# Minibinder variants against a DinB family protein from Actinomycetes

Target sequence: MSTEHDEILAMLANQRDSLLITVRGLSDEDARKRTTVSELTLGGLVKHVTACQAFWTRVFVEADGVLPEGMINSDQYRMTEEETLAGLVADYAAAFEATERAVAGQADLGREVPLPVFPWGPQETQYWSVRRILLHLLRETAHHCGHADIIRESLDGANTTAQWA

Starting binder: RRELRRREGEYTEEDEEIFQINLKRVYQRAMERRGGAPLQWDIFDRAPDLLVPLSIVEPLDDDDVDELVDML

The predicted pose of the binder on its target:
């Protein structure tokens, strides 16, 4: 793997860890709580980022332009009563590990792959490089880390920076 | 301005159907007004309540859709 592979994986891991810090020590009940004017919850964010991780990894691994059945749904944003935070964190760890293996298998991050199209959106197929997909995933994770920091702070005052240590 | 009915109980199959209808309309309006493929995936990957709050359990009218799109 190149220096670029290592640096991208390091940044992705940094943001994974930033998200996981926001849920450190939470009960399942607290992970389901709405603590701001938003409907976002910490459990829902872990679940959603896991879905994004798996989806974008599939996009560049399969490279087939196929939108998986059922991908457009609300379930990935909501931690259910049957789910546990420990289970969602384990799912996230597994999805991240799969991304690491998939990136290690990409000799050329400049390789372009077709993006899926929405059934009710523009039907022209777009192409992104694997590199751009990974940068998009990094942006998506970091964006939600920002949401999670504020949700956690609203919940119990815990500060992600203080917990990073 | 009309007030939207919000979910008070468990999330149902009917709630999911309404969410799908509302998401489609907001997404299509956003693509029409602001447009292109980068917006398509940026919008989709955001959490639902950045596009359509999950607590809303009735179909949005055109003014509601425009208001949500204006916040994007």
């Amino acid at each position: 793997m190149s220096t670029e592979h290592d640096e991208i994986l390091a940044m992705l891991a940094n943001q994974r860890d930033s998200l996981l810090i926001t849920v450190r020590g939470l009960s399942d009940e607290d992970a389901r709580k709405r603590t701001t004017v938003s409907e976002l919850t910490l459990g829902g964010l872990v679940k959603h980022v896991t879905a994004c991780q798996a989806f974008w990894t599939r996009v560049f691994v399969e490279a087939d332009g196929v939108l998986p059945e059922g991908m457009i749904n609300s379930d990935q944003y909501r931690m259910t009563e049957e789910e546990t935070l420990a289970g969602l964190v384990a799912d996230y760890a597994a999805a991240f590990e799969a991304t690491e293996r998939a990136v290690a298998g990409q000799a050329d991050l400049g390789r372009e792959v077709p993006l899926p199209v929405f059934p009710w959106g523009p039907q022209e197929t777009q192409y992104w490089s694997v590199r751009r997909i990974l940068l998009h995933l990094l942006r998506e994770t970091a964006h939600h880390c920002g949401h999670a920091d504020i949700i956690r702070e609203s919940l119990d005052g815990a500060n992600t920076t203080a917990q990073w240590a | 301005r009309r007030e939207l009915r919000r979910r008070e109980g468990e999330y149902t199959e009917e709630d999911e159907e309404i969410f799908q209808i509302n998401l489609k309309r907001v997404y299509q309006r956003a693509m029409e007004r602001r447009g292109g493929a980068p917006l398509q995936w940026d919008i989709f990957d955001r959490a639902p309540d950045l596009l359509v709050p999950l607590s809303i359990v009735e179909p949005l009218d055109d003014d509601d859709v425009d208001e949500l799109v204006d916040m994007l």

All structures and binding effects here come from computer models rather than measurements.

## p.Lys24Phe + p.Trp41Ile + p.Phe44Trp

Problem: In binder helix 1, Lys24 rests on target Trp120. In helix 2, Trp41 meets target Phe55, Trp56, Pro116 and Phe118, while Phe44 meets target Met71, Ile72 and Phe118. What does replacing all three do?

Solution: The mutant is predicted to be damaging. It cannot be placed reliably, but isoleucine may underfill the tryptophan's aromatic pocket.

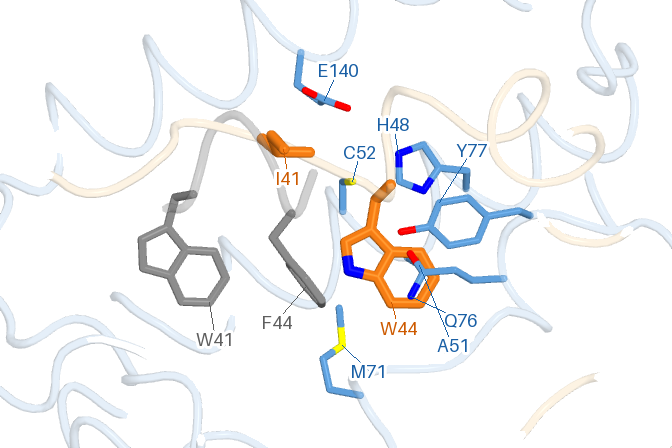
Changes p.Trp41Ile + p.Phe44Trp overlaid on the earlier pose near target Met71 and Tyr77, with old side chains gray, new ones orange and target residues blue. These views use one predicted model apiece and draw its polar contacts as dashes; a bond that most other predictions lack is treated as absent in the text.

## p.Lys24Leu + p.Asp49Lys

Problem: Binder Lys24 touches target Trp120, and helix 2's Asp49 hydrogen-bonds to target Ser38 and the Glu39 backbone. How do leucine and a charge reversal fare?

Solution: Predicted affinity decreases. No dependable pose emerges, though lysine plausibly forfeits the bonds that aspartate accepts.

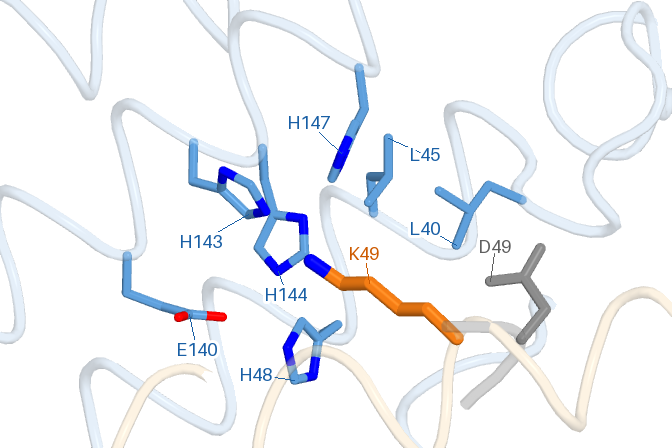
Change p.Asp49Lys overlaid on the earlier pose near target Leu40, Glu140 and His144.

## p.Gln20Tyr + p.Lys24Phe

Problem: Binder Gln20 hydrogen-bonds to the backbone of target Ile72, and binder Lys24 lies against target Trp120. Do aromatic rings suit these helix 1 sites?

Solution: This pair comes out behind in the prediction. Its placement is uncertain, so loss of the glutamine's bond is only a possible cause.

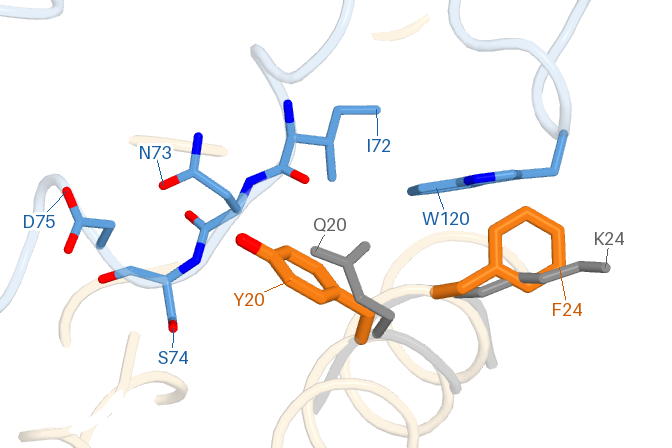
Changes p.Gln20Tyr + p.Lys24Phe overlaid on the earlier pose near target Ile72 and Trp120.

## p.Pro38Asp + p.Pro48Gln + p.Pro53Ala

Problem: In binder helix 2, Pro38 grazes target Gln126, Pro48 leans on target Tyr77, and Pro53 brushes target Glu39. What follows from replacing these prolines?

Solution: Predicted affinity increases greatly, and the mutant becomes the current lead. The pose shifts, with hydrogen bonds from the Asp38 backbone to target Gln126 and from Gln48 to target Tyr77. Binder Ala53 bonds backbone to backbone with target Glu39 and touches target Leu40. Proline lacks an amide hydrogen, so its removal may improve helix geometry and backbone bonding, though no change is isolated.

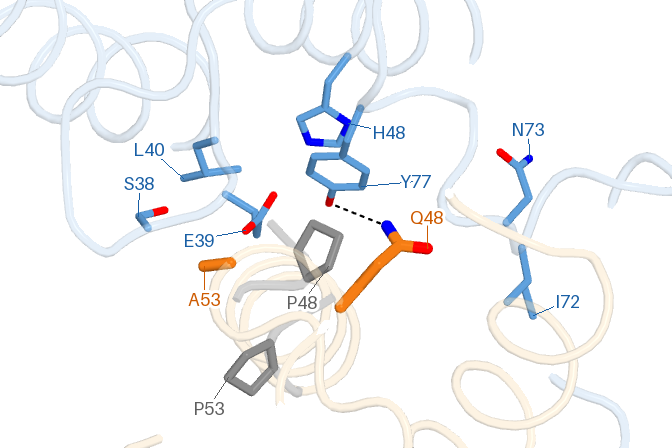
Changes p.Pro48Gln + p.Pro53Ala near target Glu39, Leu40 and Tyr77, with the old binder overlaid on the new pose.

## p.Tyr11Ser + p.Asp45Gln

Problem: Binder loop residue Tyr11 contacts target Ser74 and Arg78. Helix 2's Asp45 bonds to target His136 and Arg139 but sits near the like-charged Glu140. What do serine and glutamine do here?

Solution: They are predicted to be tolerated, and the current lead stays. Ser11 hardly reaches target Arg78, while Gln45 retains the bond to target His136. Reduced repulsion may offset the lost salt bridge.

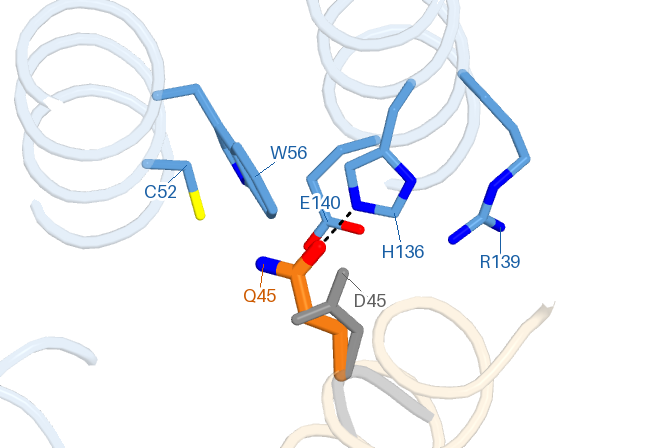
Change p.Asp45Gln beside target His136, Arg139 and Glu140.

## p.Glu16Ser + p.Trp41Tyr

Problem: Helix 1's Glu16 hydrogen-bonds to target Ser74, and binder Trp41 fills the pocket around target Trp56. How do smaller side chains compare?

Solution: The prediction puts them far behind. Ser16 makes no lasting contact, and Tyr41 stays in the pocket but loses target Met71 and Trp128. Either loss could matter.

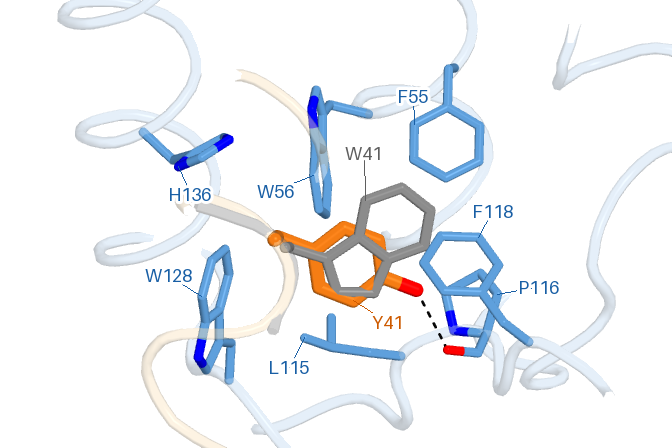
Change p.Trp41Tyr among target Phe55, Trp56, Phe118 and Trp128.

## p.Leu23Asn + p.Phe44Leu

Problem: Helix 1's Leu23 skims target Ile72 and Trp120, while binder Phe44 presses against both and target Phe118. What is the effect of asparagine and leucine?

Solution: Predicted affinity is about unchanged, so the current lead stands. Asn23 remains peripheral, and Leu44 keeps only target Phe118. The contacts do not explain why this reduced packing costs so little.

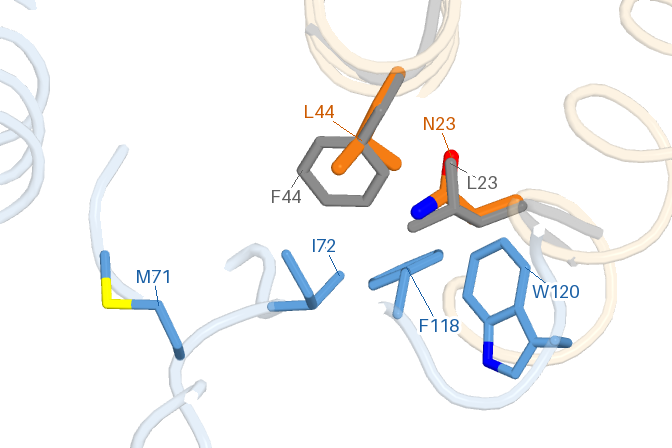
Changes p.Leu23Asn + p.Phe44Leu near target Ile72, Phe118 and Trp120.

## p.Asp42Asn + p.Asp49Tyr

Problem: In binder helix 2, Asp42 forms salt bridges with target Arg132 and Arg139, and Asp49 hydrogen-bonds to target Tyr77 and His144. What if both become neutral?

Solution: The combination is predicted to be damaging. Asn42 keeps a bond to target His136 but no salt bridge, and Tyr49 turns to target Leu40 and His147. Lost polar pairing at either site may contribute.

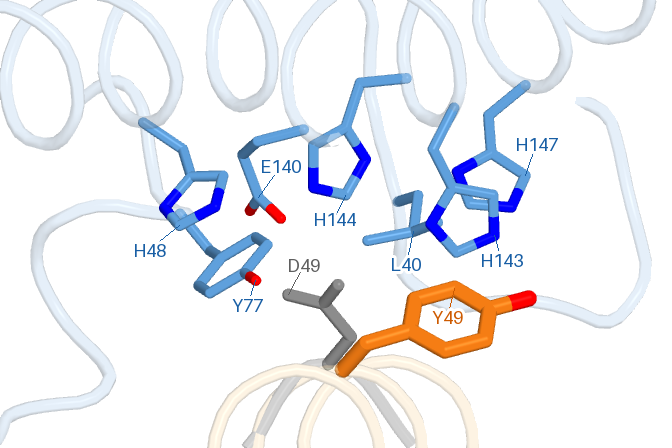
Change p.Asp49Tyr near target Leu40, Tyr77, His144 and His147.

## p.Leu23Lys + p.Lys24Glu + p.Ala53Ser

Problem: Binder Leu23 and Lys24 border target Trp120, and binder Ala53 sits against target Glu39 and Leu40. How does a more polar set perform?

Solution: Predicted affinity decreases sharply. Without a trustworthy pose the cause is unclear, although new charges may suit the tryptophan's surroundings poorly.

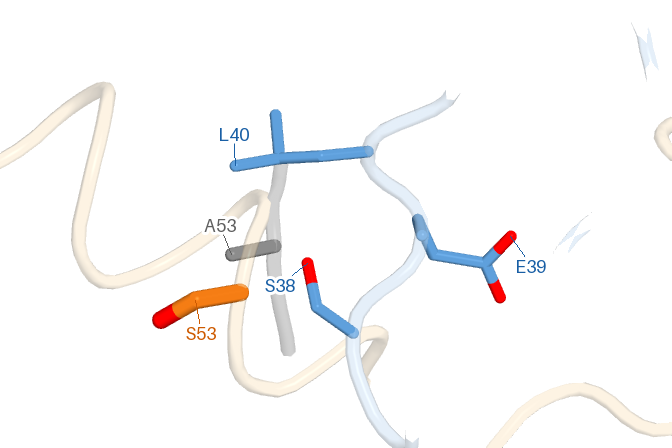
Change p.Ala53Ser beside target Ser38, Glu39 and Leu40.

## p.Phe19Tyr + p.Asp42Leu

Problem: Helix 1's Phe19 covers target Asn73 and Ser74, while binder Asp42 pairs with target Arg132 and Arg139. What comes of adding a hydroxyl and removing a charge?

Solution: The mutant comes out ahead in the prediction and becomes the current lead. Tyr19 keeps the same neighbors, and Leu42 trades the salt bridges for packing against target Arg139. These contacts offer no clear explanation.

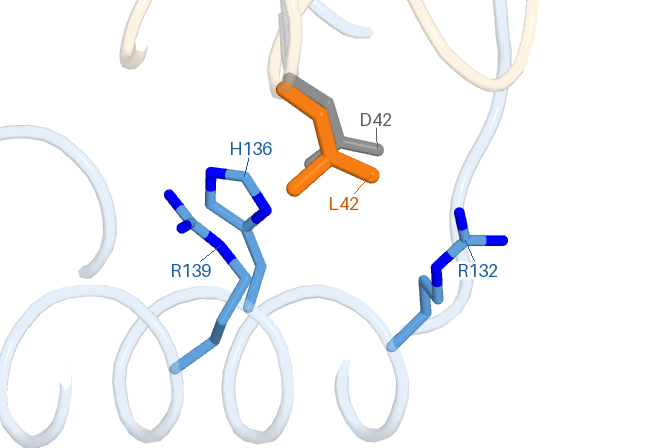
Change p.Asp42Leu beside target Arg132, His136 and Arg139.

## p.Leu42Asp + p.Ser55Gly

Problem: Binder Leu42 lies along target Arg139, and binder loop residue Ser55 touches target Glu39. What happens when aspartate returns alongside a glycine?

Solution: The pair is predicted to be advantageous and is carried forward. Asp42 regains its salt bridge to target Arg139, Gly55 scarcely meets target Glu39, and binder Arg46 gains a hydrogen bond to target His143. Since position 42 changes in opposite directions in successive gains, the accompanying changes may matter more.

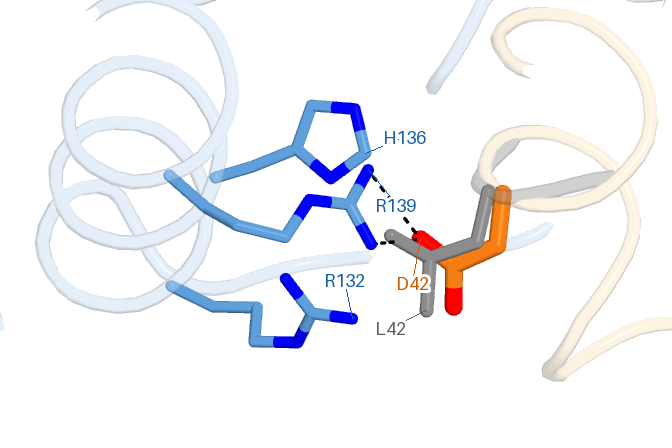
Change p.Leu42Asp beside target Arg132, His136 and Arg139.

## p.Trp41Thr + p.Val52Trp

Problem: Binder Trp41 occupies the aromatic pocket, and Val52, further along helix 2, touches target Tyr77. What does relocating the tryptophan do?

Solution: It is predicted to be severely damaging. Thr41 retains only target Trp56 and Trp128. Trp52 spreads over target Glu39, Leu40, Ser74, Tyr77 and Arg78, apparently without compensating for the underfilled pocket.

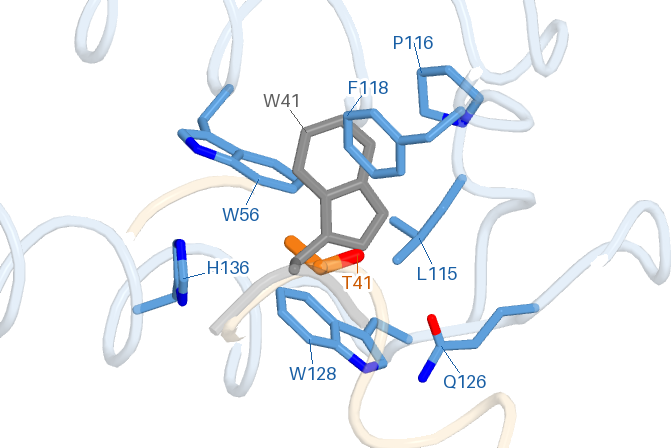
Change p.Trp41Thr among target Trp56, Phe118 and Trp128.

## p.Arg6Asp + p.Gln28Trp

Problem: Binder loop residue Arg6 hydrogen-bonds to the target backbone at Val37, near target Arg34. Helix 1's Gln28 does likewise at target Trp120. How do an acid and a large ring fare?

Solution: They come out far behind in the prediction. The binding mode is unresolved, but losing these bonds to the target backbone could be responsible.

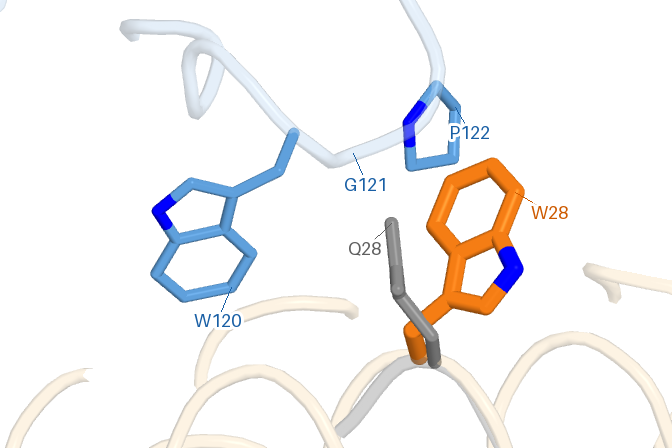
Change p.Gln28Trp overlaid on the earlier pose near target Trp120, Gly121 and Pro122.

## p.Phe44Val + p.Ala53Asp

Problem: Binder Phe44 nestles among target Ile72, Phe118 and Trp120, and binder Ala53 touches target Leu40. What results from valine and aspartate?

Solution: Predicted affinity decreases steeply. Val44 reaches only target Phe118, while Asp53 gains a hydrogen bond to target Ser38 but leaves target Leu40. Leu44 is tolerated with similarly reduced packing, so the new charge or valine's low helix propensity may be the cause.

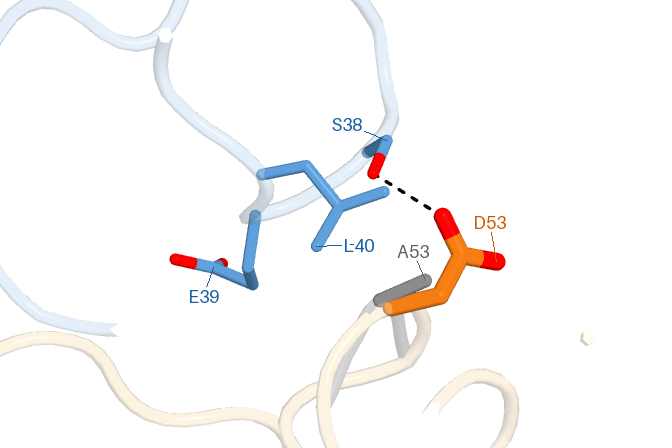
Change p.Ala53Asp beside target Ser38, Glu39 and Leu40.

## p.Arg7Lys + p.Gly55His

Problem: In the binder's loops, Arg7 forms a salt bridge with target Glu39, which Gly55 only brushes. How do lysine and histidine compare?

Solution: The mutant comes out behind in the prediction. His55 settles against target Glu39, but Lys7 holds no steady contact and binder Arg46 loses its bond to target His143. The polar losses probably outweigh the added packing.

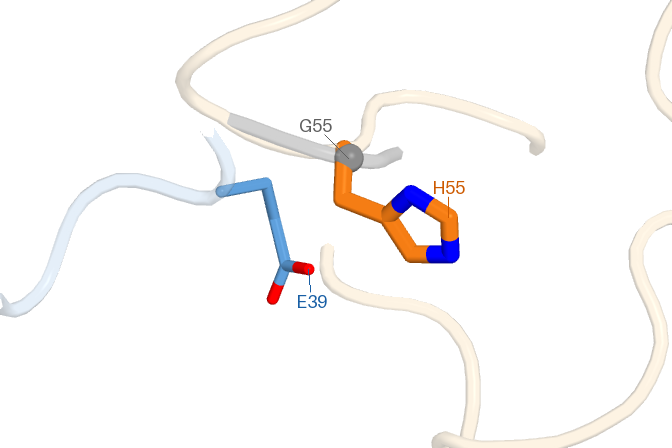
Change p.Gly55His beside target Glu39.

## p.Gln20Asp + p.Lys24Met

Problem: Binder Gln20 bonds to the backbone of target Ile72, and binder Lys24 rests on target Trp120. What do aspartate and methionine bring?

Solution: Together they are predicted to be highly damaging. Met24 still touches target Trp120, but Asp20 loses the backbone bond, and binder Tyr11 releases target Ser74 and Arg78. A likely reason is that aspartate is shorter and lacks glutamine's hydrogen-bond donor.

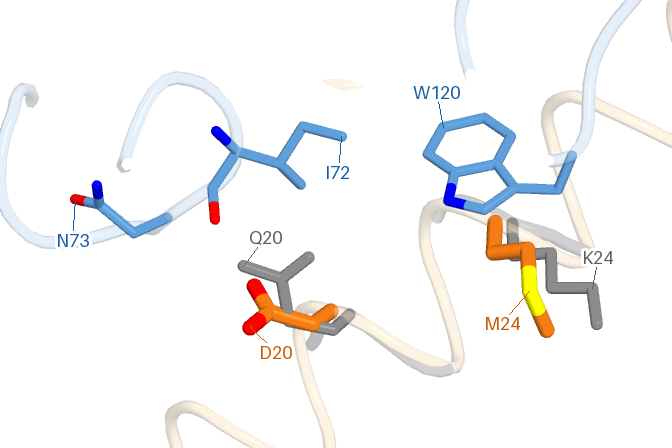
Changes p.Gln20Asp + p.Lys24Met near target Ile72, Asn73 and Trp120.

## What this target wants from a binder

The best design overall carries p.Phe19Tyr + p.Pro38Asp + p.Pro48Gln + p.Pro53Ala + p.Ser55Gly. It comes out far ahead of the start in the prediction, with a confidently modelled interface.

Final binder: RRELRRREGEYTEEDEEIYQINLKRVYQRAMERRGGADLQWDIFDRAQDLLVALGIVEPLDDDDVDELVDML

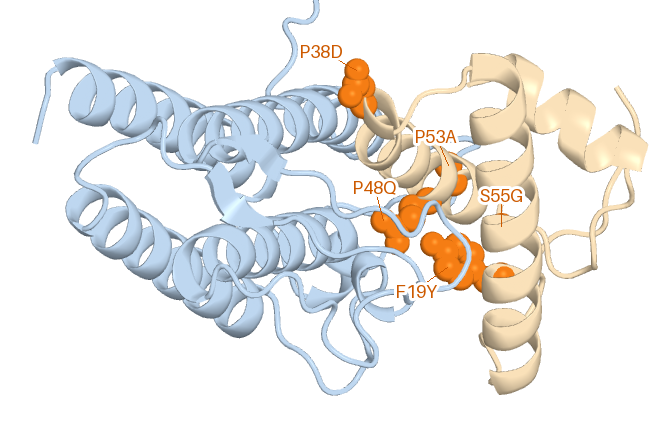
The final complex, with the target pale blue, the binder pale orange and side chains that differ from the start as orange spheres.

The predictions favor tryptophan at binder position 41, filling the pocket of target Phe55, Trp56, Pro116, Phe118 and Trp128. Binder position 44 suits phenylalanine, with leucine tolerated. Helix 2 fares better without prolines at 38, 48 and 53, and with a small alanine at 53 against target Glu39 and Leu40.

Around this core, the favored binder offers Arg6, Gln20 and Gln28 to the target backbone, Arg7 to target Glu39, Lys24 to target Trp120 and Asp49 to target Tyr77. Binder positions 42 and 45 appear more permissive.

The predictions disfavor mutants that shrink binder Trp41, replace Lys24 or Asp49, or put acids at 6, 20 or 53. Because every mutant combines changes, these preferences for individual positions remain inferences.